# Reading a nanobody's grip on bacterial dihydrofolate reductase, one mutation at a time

The surface this binder covers is a greasy hollow with a charged rim. Helix and loop residues line the hollow, while acidic and basic side chains stand around it. The target is a bacterial dihydrofolate reductase, an enzyme that makes the reduced folate cells need to build DNA. The binder is a nanobody, numbered straight along its chain. Every structure and every verdict below is computed; nothing has been measured in a lab.

Target sequence: MEQKVTPQPGKLILDIAMSLDGYMAGPNISATHPLGEDGPRLHRWMFEEKTEIDNAVVAEMVDTAGAVLVGGRTYFTAIDDAWGGRTPFVVPAFVLTHRSPQIPVKGFTFVHDGIESALAQAKTAAGEKAVWLMGGADIIQQYLSAGLVDEMQIHITHILLGGGTRLFDTLAVPPELTKTRVIASDGVTHLRFKVVK

Starting nanobody: QVQLQESGGGLVQAGGSLRLSCAASERTSNFAAMGWFRQAPGREREFLAQISWDGDDTYYAESVKDRTTISRDNAKNTVYLEMNNLNADDTGIYFCAAQLFFGPLSLRSFDYWGQGTQVTVSS

Predicted structure:
Amino acid sequence: MEQKVTPQPGKLILDIAMSLDGYMAGPNISATHPLGEDGPRLHRWMFEEKTEIDNAVVAEMVDTAGAVLVGGRTYFTAIDDAWGGRTPFVVPAFVLTHRSPQIPVKGFTFVHDGIESALAQAKTAAGEKAVWLMGGADIIQQYLSAGLVDEMQIHITHILLGGGTRLFDTLAVPPELTKTRVIASDGVTHLRFKVVK
Amino acid sequence: QVQLQESGGGLVQAGGSLRLSCAASERTSNFAAMGWFRQAPGREREFLAQISWDGDDTYYAESVKDRTTISRDNAKNTVYLEMNNLNADDTGIYFCAAQLFFGPLSLRSFDYWGQGTQVTVSS
Repeated sequence: MEQKVTPQPGKLILDIAMSLDGYMAGPNISATHPLGEDGPRLHRWMFEEKTEIDNAVVAEMVDTAGAVLVGGRTYFTAIDDAWGGRTPFVVPAFVLTHRSPQIPVKGFTFVHDGIESALAQAKTAAGEKAVWLMGGADIIQQYLSAGLVDEMQIHITHILLGGGTRLFDTLAVPPELTKTRVIASDGVTHLRFKVVK
Repeated sequence: QVQLQESGGGLVQAGGSLRLSCAASERTSNFAAMGWFRQAPGREREFLAQISWDGDDTYYAESVKDRTTISRDNAKNTVYLEMNNLNADDTGIYFCAAQLFFGPLSLRSFDYWGQGTQVTVSS
């Protein structure tokens, strides 16, 4: 039996996929393999298989998010590939990076002055809805270490990558978590937590 | 749970027009876009048209763009497909689909699908 979670206004929610062995990208990342070797398998549940259960989880996240936060590496690897040269989001997105795009893409705002500035702008755009912290690993770890993540949903794909980019690697003081939901399908388990402050 | 339901299919004379509707079961702002596909007998399902949910952006397959119109009525959670000057090659099952995210105009980027409605063009 599925249970819907009502999003909390003004919350920063981490929502990301990882392998069972803790990687959000495979080894040997390159221009031709932006998620590393076998990395695209992390997202088959979302982009290829699209089961009814898994689609409902994605639809809930899309409906509850009023803004997106993403890192520069994720933006620059996805914009001309997975995203097809345009925003995939129906809401504003904020790119935390020191880089600037050569060609601006509508729907993205580049933020150069740190995680708190990016979060403040994203919360203003989101209004009463949540801010979705999408990735990559660098900004996720920065927001976690700063104690700024309120909730997380981790999509554990039922695969082992054996190497790559760890999602949780350099936490000086790991936060405590309270489980709020588990939804499982054949290829992925969706875990939701509140971060104890 | 989002469900899509097509209507307006059936038998049509060559040179005539089809007018299809697709109703979404939920009033939802979480779709990026909705579109139409079709599958002719013995062929792969093919893209026909897409319309953004919150804007006026429309895209059409080159093969049908000169005789096809996609439109929407957000108050009714409904998307429409009109196609004129039908011929036998237009016979097939017509599917409504919705995207949670904008993306390529391929089967993989659409997250919800209707069951399809049969259109048969007779000469």

On the target, Met46, Val58, Val62, Pro88, Phe89 and Trp132 form the hollow. Around it lie Glu48, Lys50, Asn55, Asp63, Arg86 and Lys106. The starting nanobody puts Phe101, in its CDR3 loop, into the hollow. Its neighbour Phe102 lies on Pro88 and Phe89 and shares a backbone-to-backbone hydrogen bond with Pro88. Further along CDR3, Arg108 pairs with Glu48 and Asp111 with Lys50. Each candidate below mutates the best design so far.

1. Problem: Real talk, is N30D/L105D bad news for predicted binding? Binder Asn30, in CDR1, rests against target Asp63; Leu105, in CDR3, has no steady contact with the target. Solution: Yes, predicted binding suffers badly, and the best design so far stays put. The model no longer finds a believable placement for the complex. Asp30 would bring a negative charge towards the negative Asp63, a likely contributor, though the pair can't be separated.

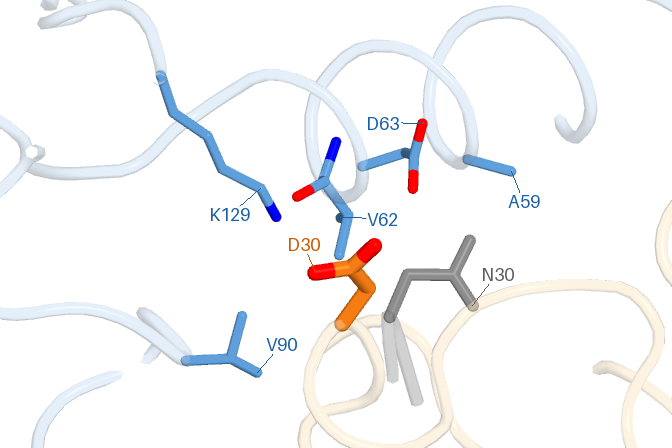
Close-up of N30D, with the old side chain in gray, the new one in orange and target residues including Ala59, Val62 and Asp63 in blue. Throughout, dashed lines are the polar contacts of just the one model drawn; the text goes by what most predictions agree on, which may be fewer bonds.

2. Problem: If we make N30S, do we lose predicted affinity? The same binder Asn30 touches only Asp63. Solution: No, we are expected to gain it, and this candidate becomes the best design so far. Ser30 now rests on Ala59 and Val62 as well as Asp63. A small, uncharged side chain probably suits this mixed patch, where greasy residues sit beside an acid.

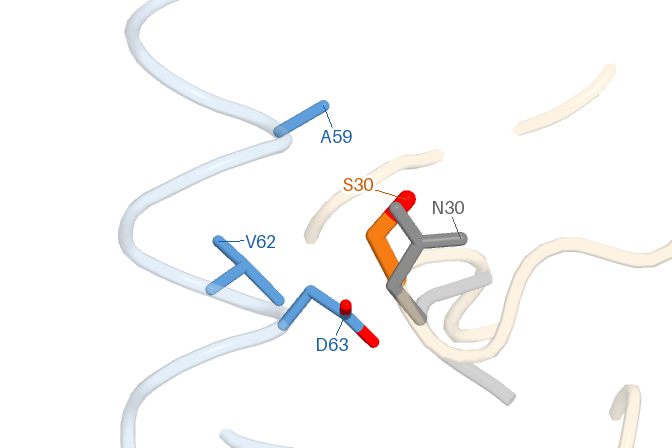
Close-up of N30S beside target residues Ala59, Val62 and Asp63.

3. Problem: How is predicted binding affected by F102Y/D111G? Binder Phe102 covers Arg86, Pro88, Phe89 and Val90; Asp111 has a salt bridge with Lys50 and a backbone hydrogen bond to Asn55. Solution: Very negatively, so the mutations are dropped. The complex loses its credible pose. Glycine has no side chain to pair with Lys50, which may be part of the trouble, but the candidate doesn't show which mutation matters more.

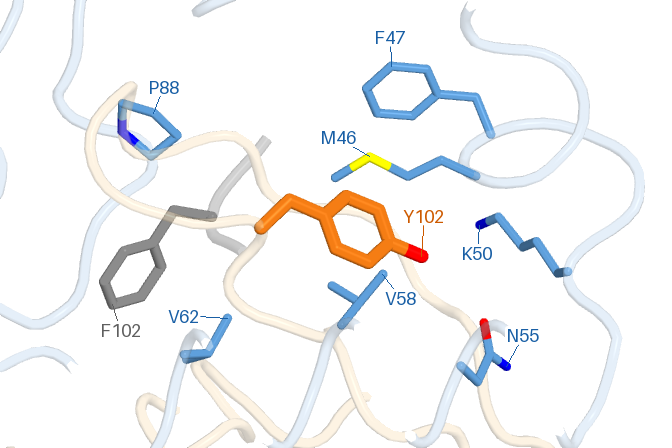
Close-up of F102Y laid onto the earlier design's pose, with target residues including Lys50, Asn55 and Pro88.

4. Problem: I'm sorry to bother you, but could you say whether F101L/L105I is a favourable change for binding the target? Binder Phe101 fills the hollow, touching Met46, Val58, Val62, Pro88, Phe89 and Trp132, while Leu105 touches nothing steadily. Solution: No, it is predicted to be highly unfavourable, and the best design so far is unchanged. No trustworthy pose comes back. Leucine is smaller than phenylalanine and may fill the hollow less well here, but L105I could share the blame.

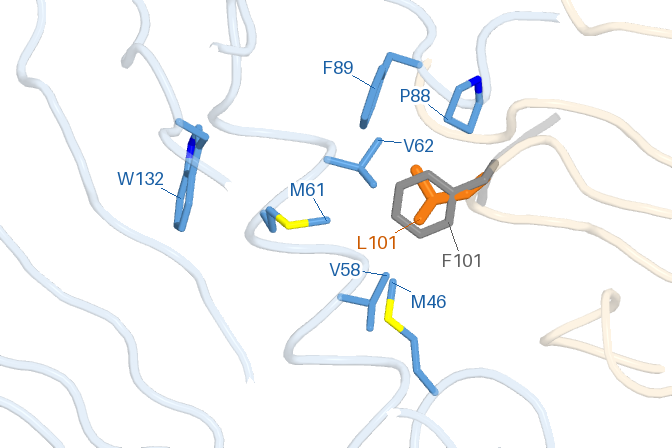
Close-up of F101L among target residues including Val58, Val62, Phe89 and Trp132.

5. Problem: Real talk, is S30D/L107R/F110Y/D111N bad news for predicted binding? Binder Ser30 sits on Ala59, Val62 and Asp63. In CDR3, Leu107 is idle, Phe110 gives a backbone hydrogen bond to Lys50, and Asp111 holds Lys50 and Asn55. Solution: Yes, predicted binding suffers, and the candidate is set aside. Asn111 gains a side-chain hydrogen bond to Asn55 but gives up the salt bridge, and Tyr110 loses its backbone bond. Asp30 again faces Asp63, like charge against like, which plausibly hurts.

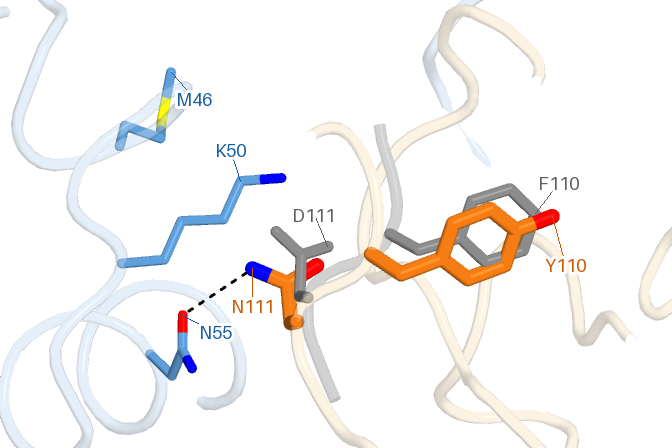
Close-up of D111N and F110Y near target residues Met46, Lys50 and Asn55.

6. Problem: If we make F31T/L105I, do we lose predicted affinity? Binder Phe31, in CDR1, only grazes Val90, and Leu105 still has no steady partner. Solution: Yes, predicted affinity falls steeply, and neither mutation is kept. The model can't place the complex with any assurance. The old contacts don't explain so large a drop, and the two mutations can't be told apart.

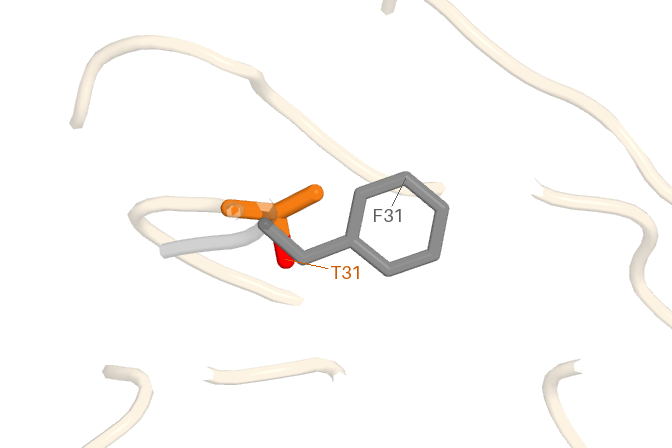
Close-up of F31T, with no target residue close enough to be drawn.

7. Problem: How is predicted binding affected by L105G/D111N? Binder Leu105 is free of the target; Asp111 has its salt bridge with Lys50 and backbone hydrogen bond to Asn55. Solution: Positively, and both mutations are carried forward. Asn111 keeps the backbone bond, adds a side-chain hydrogen bond to Asn55 and rests against it. Elsewhere, binder Asp56 forms a salt bridge with Lys106. An amide is a natural match for another amide, which may outweigh the lost charge pair; Gly105's share is unknown.

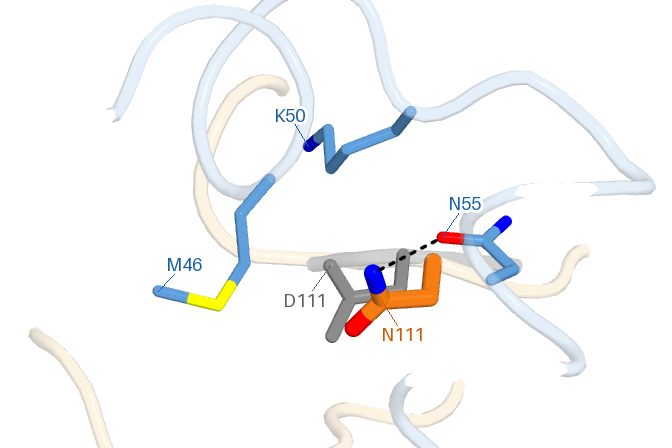
Close-up of D111N near target residues Met46, Lys50 and Asn55.

8. Problem: I'm sorry to bother you, but could you say whether S29K/F101W/S109Y/N111L is a favourable change for binding the target? Binder Ser29 brushes Asp63 and Val90, Phe101 fills the hollow, Ser109 skims Lys50, and Asn111 is bonded to Asn55. Solution: No, it is predicted to be very unfavourable, and the best design so far stands. Trp101 reaches Met46 but leaves Phe89 and Trp132, while Tyr109 gains Phe47. Leu111 still touches Asn55, yet its side chain can't hydrogen-bond, a likely cost among several.

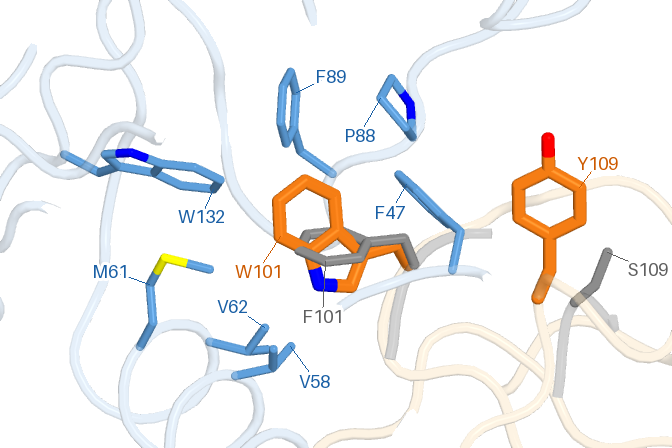
Close-up of F101W and S109Y among target residues including Phe47, Val62, Phe89 and Trp132.

9. Problem: Real talk, is Y59F/F101H bad news for predicted binding? Binder Tyr59, in CDR2, lightly meets Arg86; Phe101 lies against Val58, Val62, Phe89 and Trp132. Solution: Yes, predicted binding suffers heavily, and both mutations are discarded. His101 keeps Val62 and meets Pro88, but leaves the other three. Histidine is more polar than phenylalanine, so it probably suits a greasy hollow less. The Asp56 salt bridge with Lys106 also disappears.

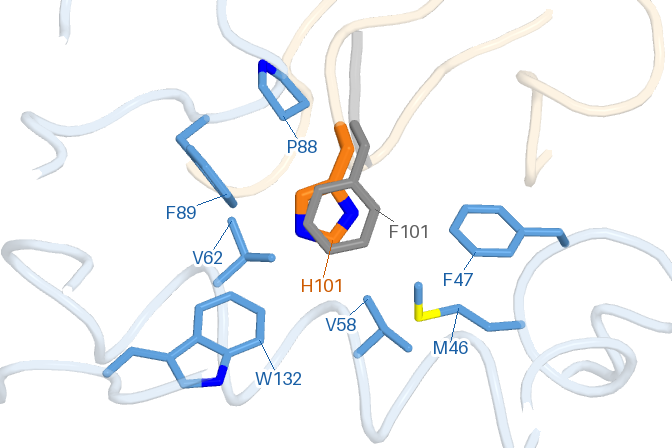
Close-up of F101H among target residues including Val58, Val62, Pro88 and Trp132.

10. Problem: If we make W53F/Y59W/L100I/F102K, do we lose predicted affinity? In CDR2, binder Trp53 has no steady contact and Tyr59 a faint one with Arg86. In CDR3, Leu100 covers Val58 and Ala59, and Phe102 covers Arg86 and Pro88. Solution: No, predicted affinity is roughly kept, but with no gain the best design so far stays as it was. Ile100 spreads onto Asn55 and Val62. Lys102 leaves Arg86, perhaps because both are positive, yet keeps the backbone bond with Pro88.

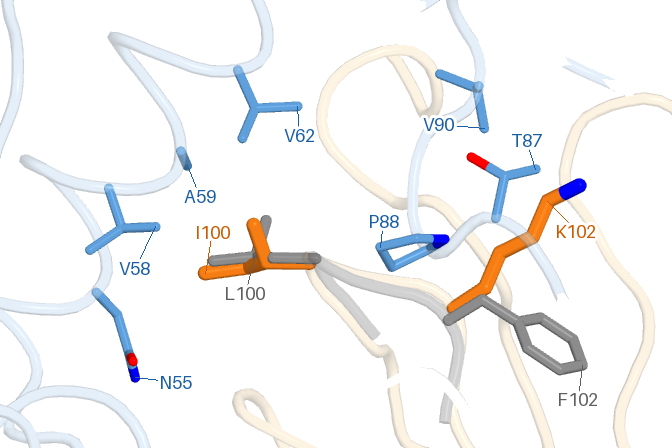
Close-up of L100I and F102K among target residues including Asn55, Ala59, Val62 and Pro88.

11. Problem: How is predicted binding affected by F101L/R108S? Binder Phe101 sits in the hollow; Arg108 has a salt bridge with Glu48 and a backbone hydrogen bond to Lys50. Solution: Positively, and the pair joins the best design so far. Leu101 rests on Val62, Pro88 and Phe89, Ser108 on Phe47, and binder Trp53 now reaches Phe89. Leucine is still greasy enough for the hollow, though F101L fared badly alongside L105I, so its effect seems to depend on its surroundings.

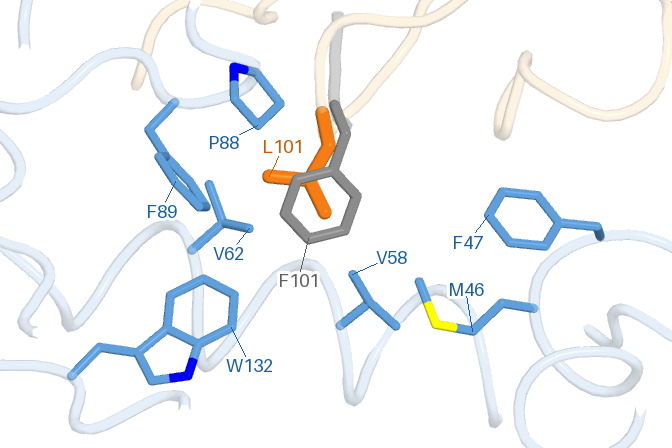
Close-up of F101L among target residues including Val62, Pro88, Phe89 and Trp132.

12. Problem: I'm sorry to bother you, but could you say whether F102W is a favourable change for binding the target? Binder Phe102 lies on Arg86 and Pro88 and shares the backbone bond with Pro88. Solution: No, it is predicted to be unfavourable, and Phe102 remains. Trp102 keeps every one of those contacts. The losses are elsewhere: Ser29 drops a hydrogen bond to Asp63, and Trp53 leaves Phe89. They may account for the decline, but the swapped residue's own contacts do not.

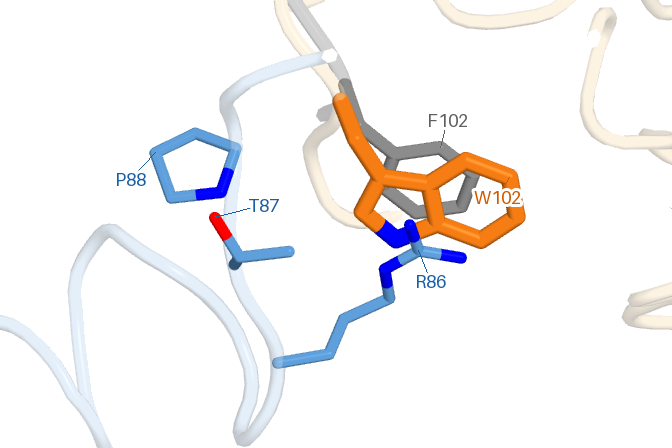
Close-up of F102W beside target residues Arg86, Thr87 and Pro88.

13. Problem: Real talk, is A33G/F102W/S109R/F110Y bad news for predicted binding? Binder Ala33, in CDR1, and Ser109 have no steady contact, Phe102 holds Arg86 and Pro88, and Phe110 skims Lys50. Solution: No, good news: predicted binding rises, and all four mutations are carried forward. Trp102 keeps its old contacts, Arg109 lies on Phe47, and Tyr110 gives a backbone hydrogen bond to Lys50. Those added contacts may help tryptophan pay off here, but no single mutation can claim the gain.

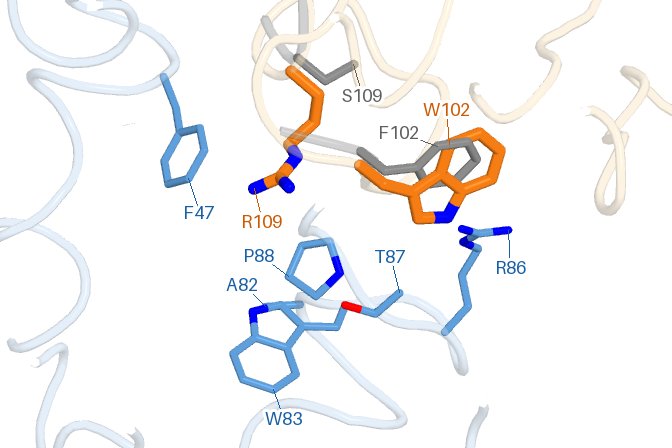
Close-up of F102W and S109R among target residues including Phe47, Trp83, Arg86 and Pro88.

14. Problem: If we make A32P/L100I, do we lose predicted affinity? Binder Ala32, in CDR1, brushes Pro88 and Val90; Leu100 covers Val58 and Ala59. Solution: Yes, predicted affinity falls sharply, and the mutations are rejected. Yet Pro32 rests more firmly on Val90, and Ile100 keeps its contacts and adds Asn55. Ser108 does leave Glu48, but overall the contacts don't explain the size of the drop.

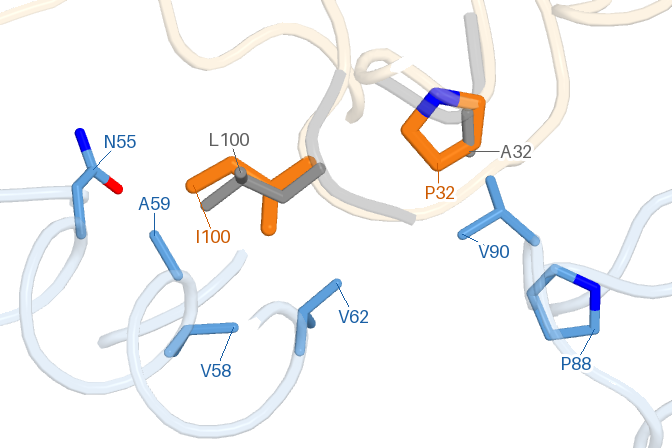
Close-up of L100I and A32P among target residues including Val58, Ala59, Pro88 and Val90.

15. Problem: How is predicted binding affected by P104F? Binder Pro104, in CDR3, makes a glancing contact with Ala82. Solution: Negatively, so proline stays. Phe104 has no steady contact with the target, and Leu101 loses Trp132 in the hollow. The larger aromatic ring apparently finds no greasy partner here to repay its bulk.

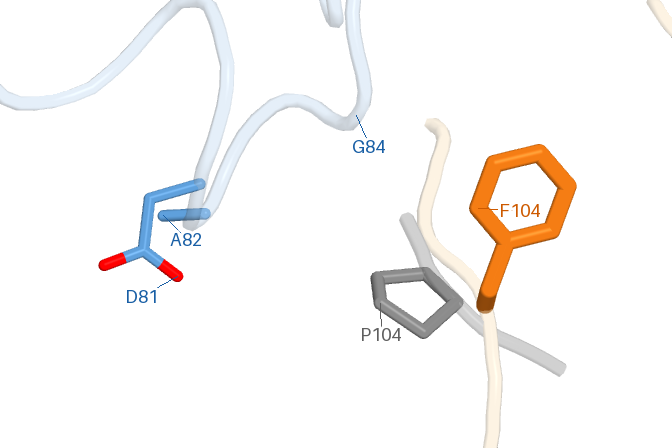
Close-up of P104F near target residues Asp81, Ala82 and Gly84.

16. Problem: I'm sorry to bother you, but could you say whether A32V/D56E is a favourable change for binding the target? Binder Ala32 brushes Pro88 and Val90, and Asp56, in CDR2, has a salt bridge with Lys106. Solution: No, it is predicted to be strongly unfavourable, and the best design so far is untouched. Val32 sits on Val90, but Glu56 hardly meets Lys106, Asp54 loses its own salt bridge there, and Leu101 leaves Val62 and Phe89. Glutamate keeps the charge but is longer, which may upset the pairing.

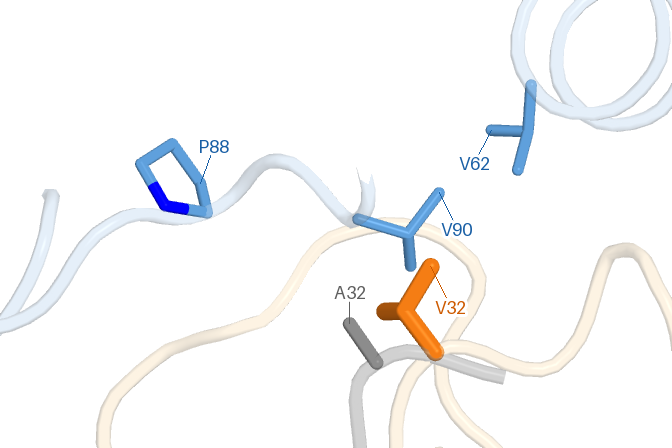
Close-up of A32V beside target residues Val62, Pro88 and Val90.

17. Problem: Real talk, is L101P bad news for predicted binding? Binder Leu101 lies in the hollow against Val62, Pro88, Phe89 and Trp132. Solution: Yes, predicted binding suffers severely, and leucine is retained. The modelled complex has no dependable pose. As the only mutation, L101P carries this result alone; proline's rigid ring probably can't stand in for leucine's flexible side chain.

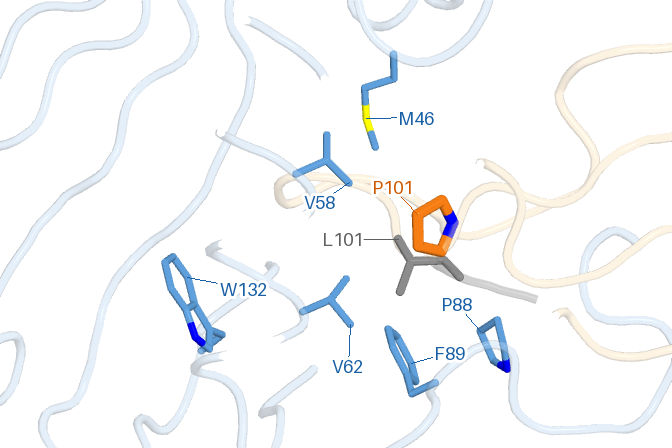
Close-up of L101P among target residues including Val62, Pro88, Phe89 and Trp132.

18. Problem: If we make L100I/L107Y/Y110L/N111D, do we lose predicted affinity? All four are in the binder's CDR3: Leu100 covers Val58 and Ala59, Leu107 grazes Lys50, Tyr110 gives a backbone bond to Lys50, and Asn111 is bonded to Asn55. Solution: Yes, predicted affinity falls a long way, and none is kept. The pose dissolves into uncertainty. Asp111 would lack the amide that asparagine offers Asn55, one possible factor among four.

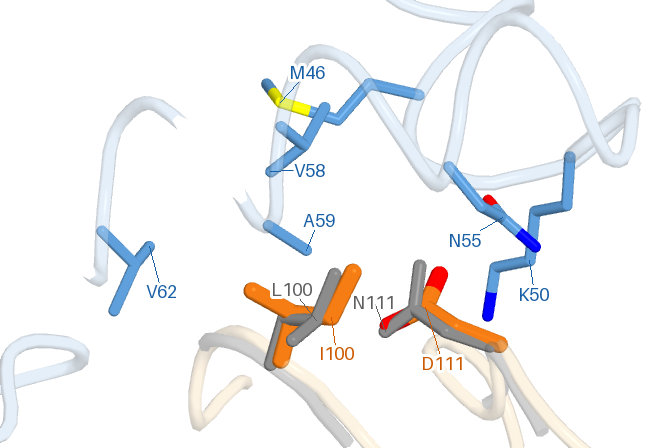
Close-up of L100I and N111D among target residues including Lys50, Asn55, Val58 and Ala59.

The overall best is the candidate with A33G/F102W/S109R/F110Y, built on the earlier gains. It is predicted to be far better than the starting nanobody.

Best design overall: QVQLQESGGGLVQAGGSLRLSCAASERTSSFAGMGWFRQAPGREREFLAQISWDGDDTYYAESVKDRTTISRDNAKNTVYLEMNNLNADDTGIYFCAAQLLWGPGSLSRYNYWGQGTQVTVSS

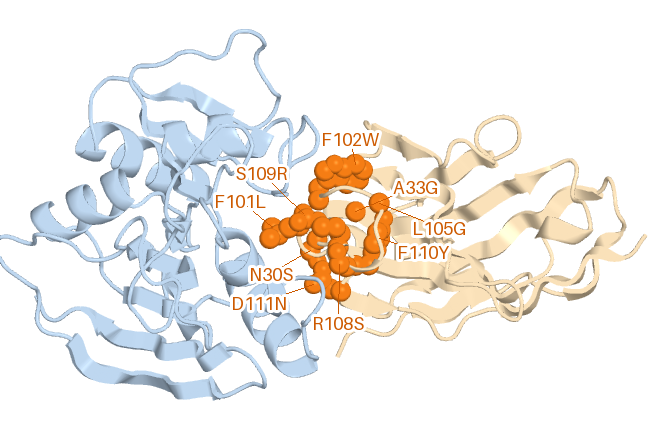
The whole final complex, with the target in pale blue, the binder in pale orange and the side chains that differ from the start as orange spheres.

What does this target want from a binder? The predictions favor a greasy side chain at binder position 101, set against Val62, Pro88, Phe89 and Trp132. Leucine serves in the final design and phenylalanine served before it, while proline alone is ruinous and histidine and tryptophan fail in company. Leu100 supports it on Val58 and Ala59; isoleucine there is tolerated once but also appears in two poor combinations.

At position 102, a broad aromatic on Arg86 and Pro88 works, with the backbone bond to Pro88 kept. Tryptophan does worse alone and better in company, so context matters. Position 111 favors asparagine, facing Asn55, although it too appears in one losing combination. Around the rim, the final design sets binder Asp54, Asp56 and Asp57 against Arg86 and Lys106, and Arg27 against Asp63.

As for what to avoid, aspartate at position 30, near Asp63, is in a losing candidate both times. Changes at Ala32 and bulk at Pro104 also look risky. Position 105 touches nothing, yet aspartate and isoleucine there appear only in failures and glycine in a success, so residues away from the interface deserve care too.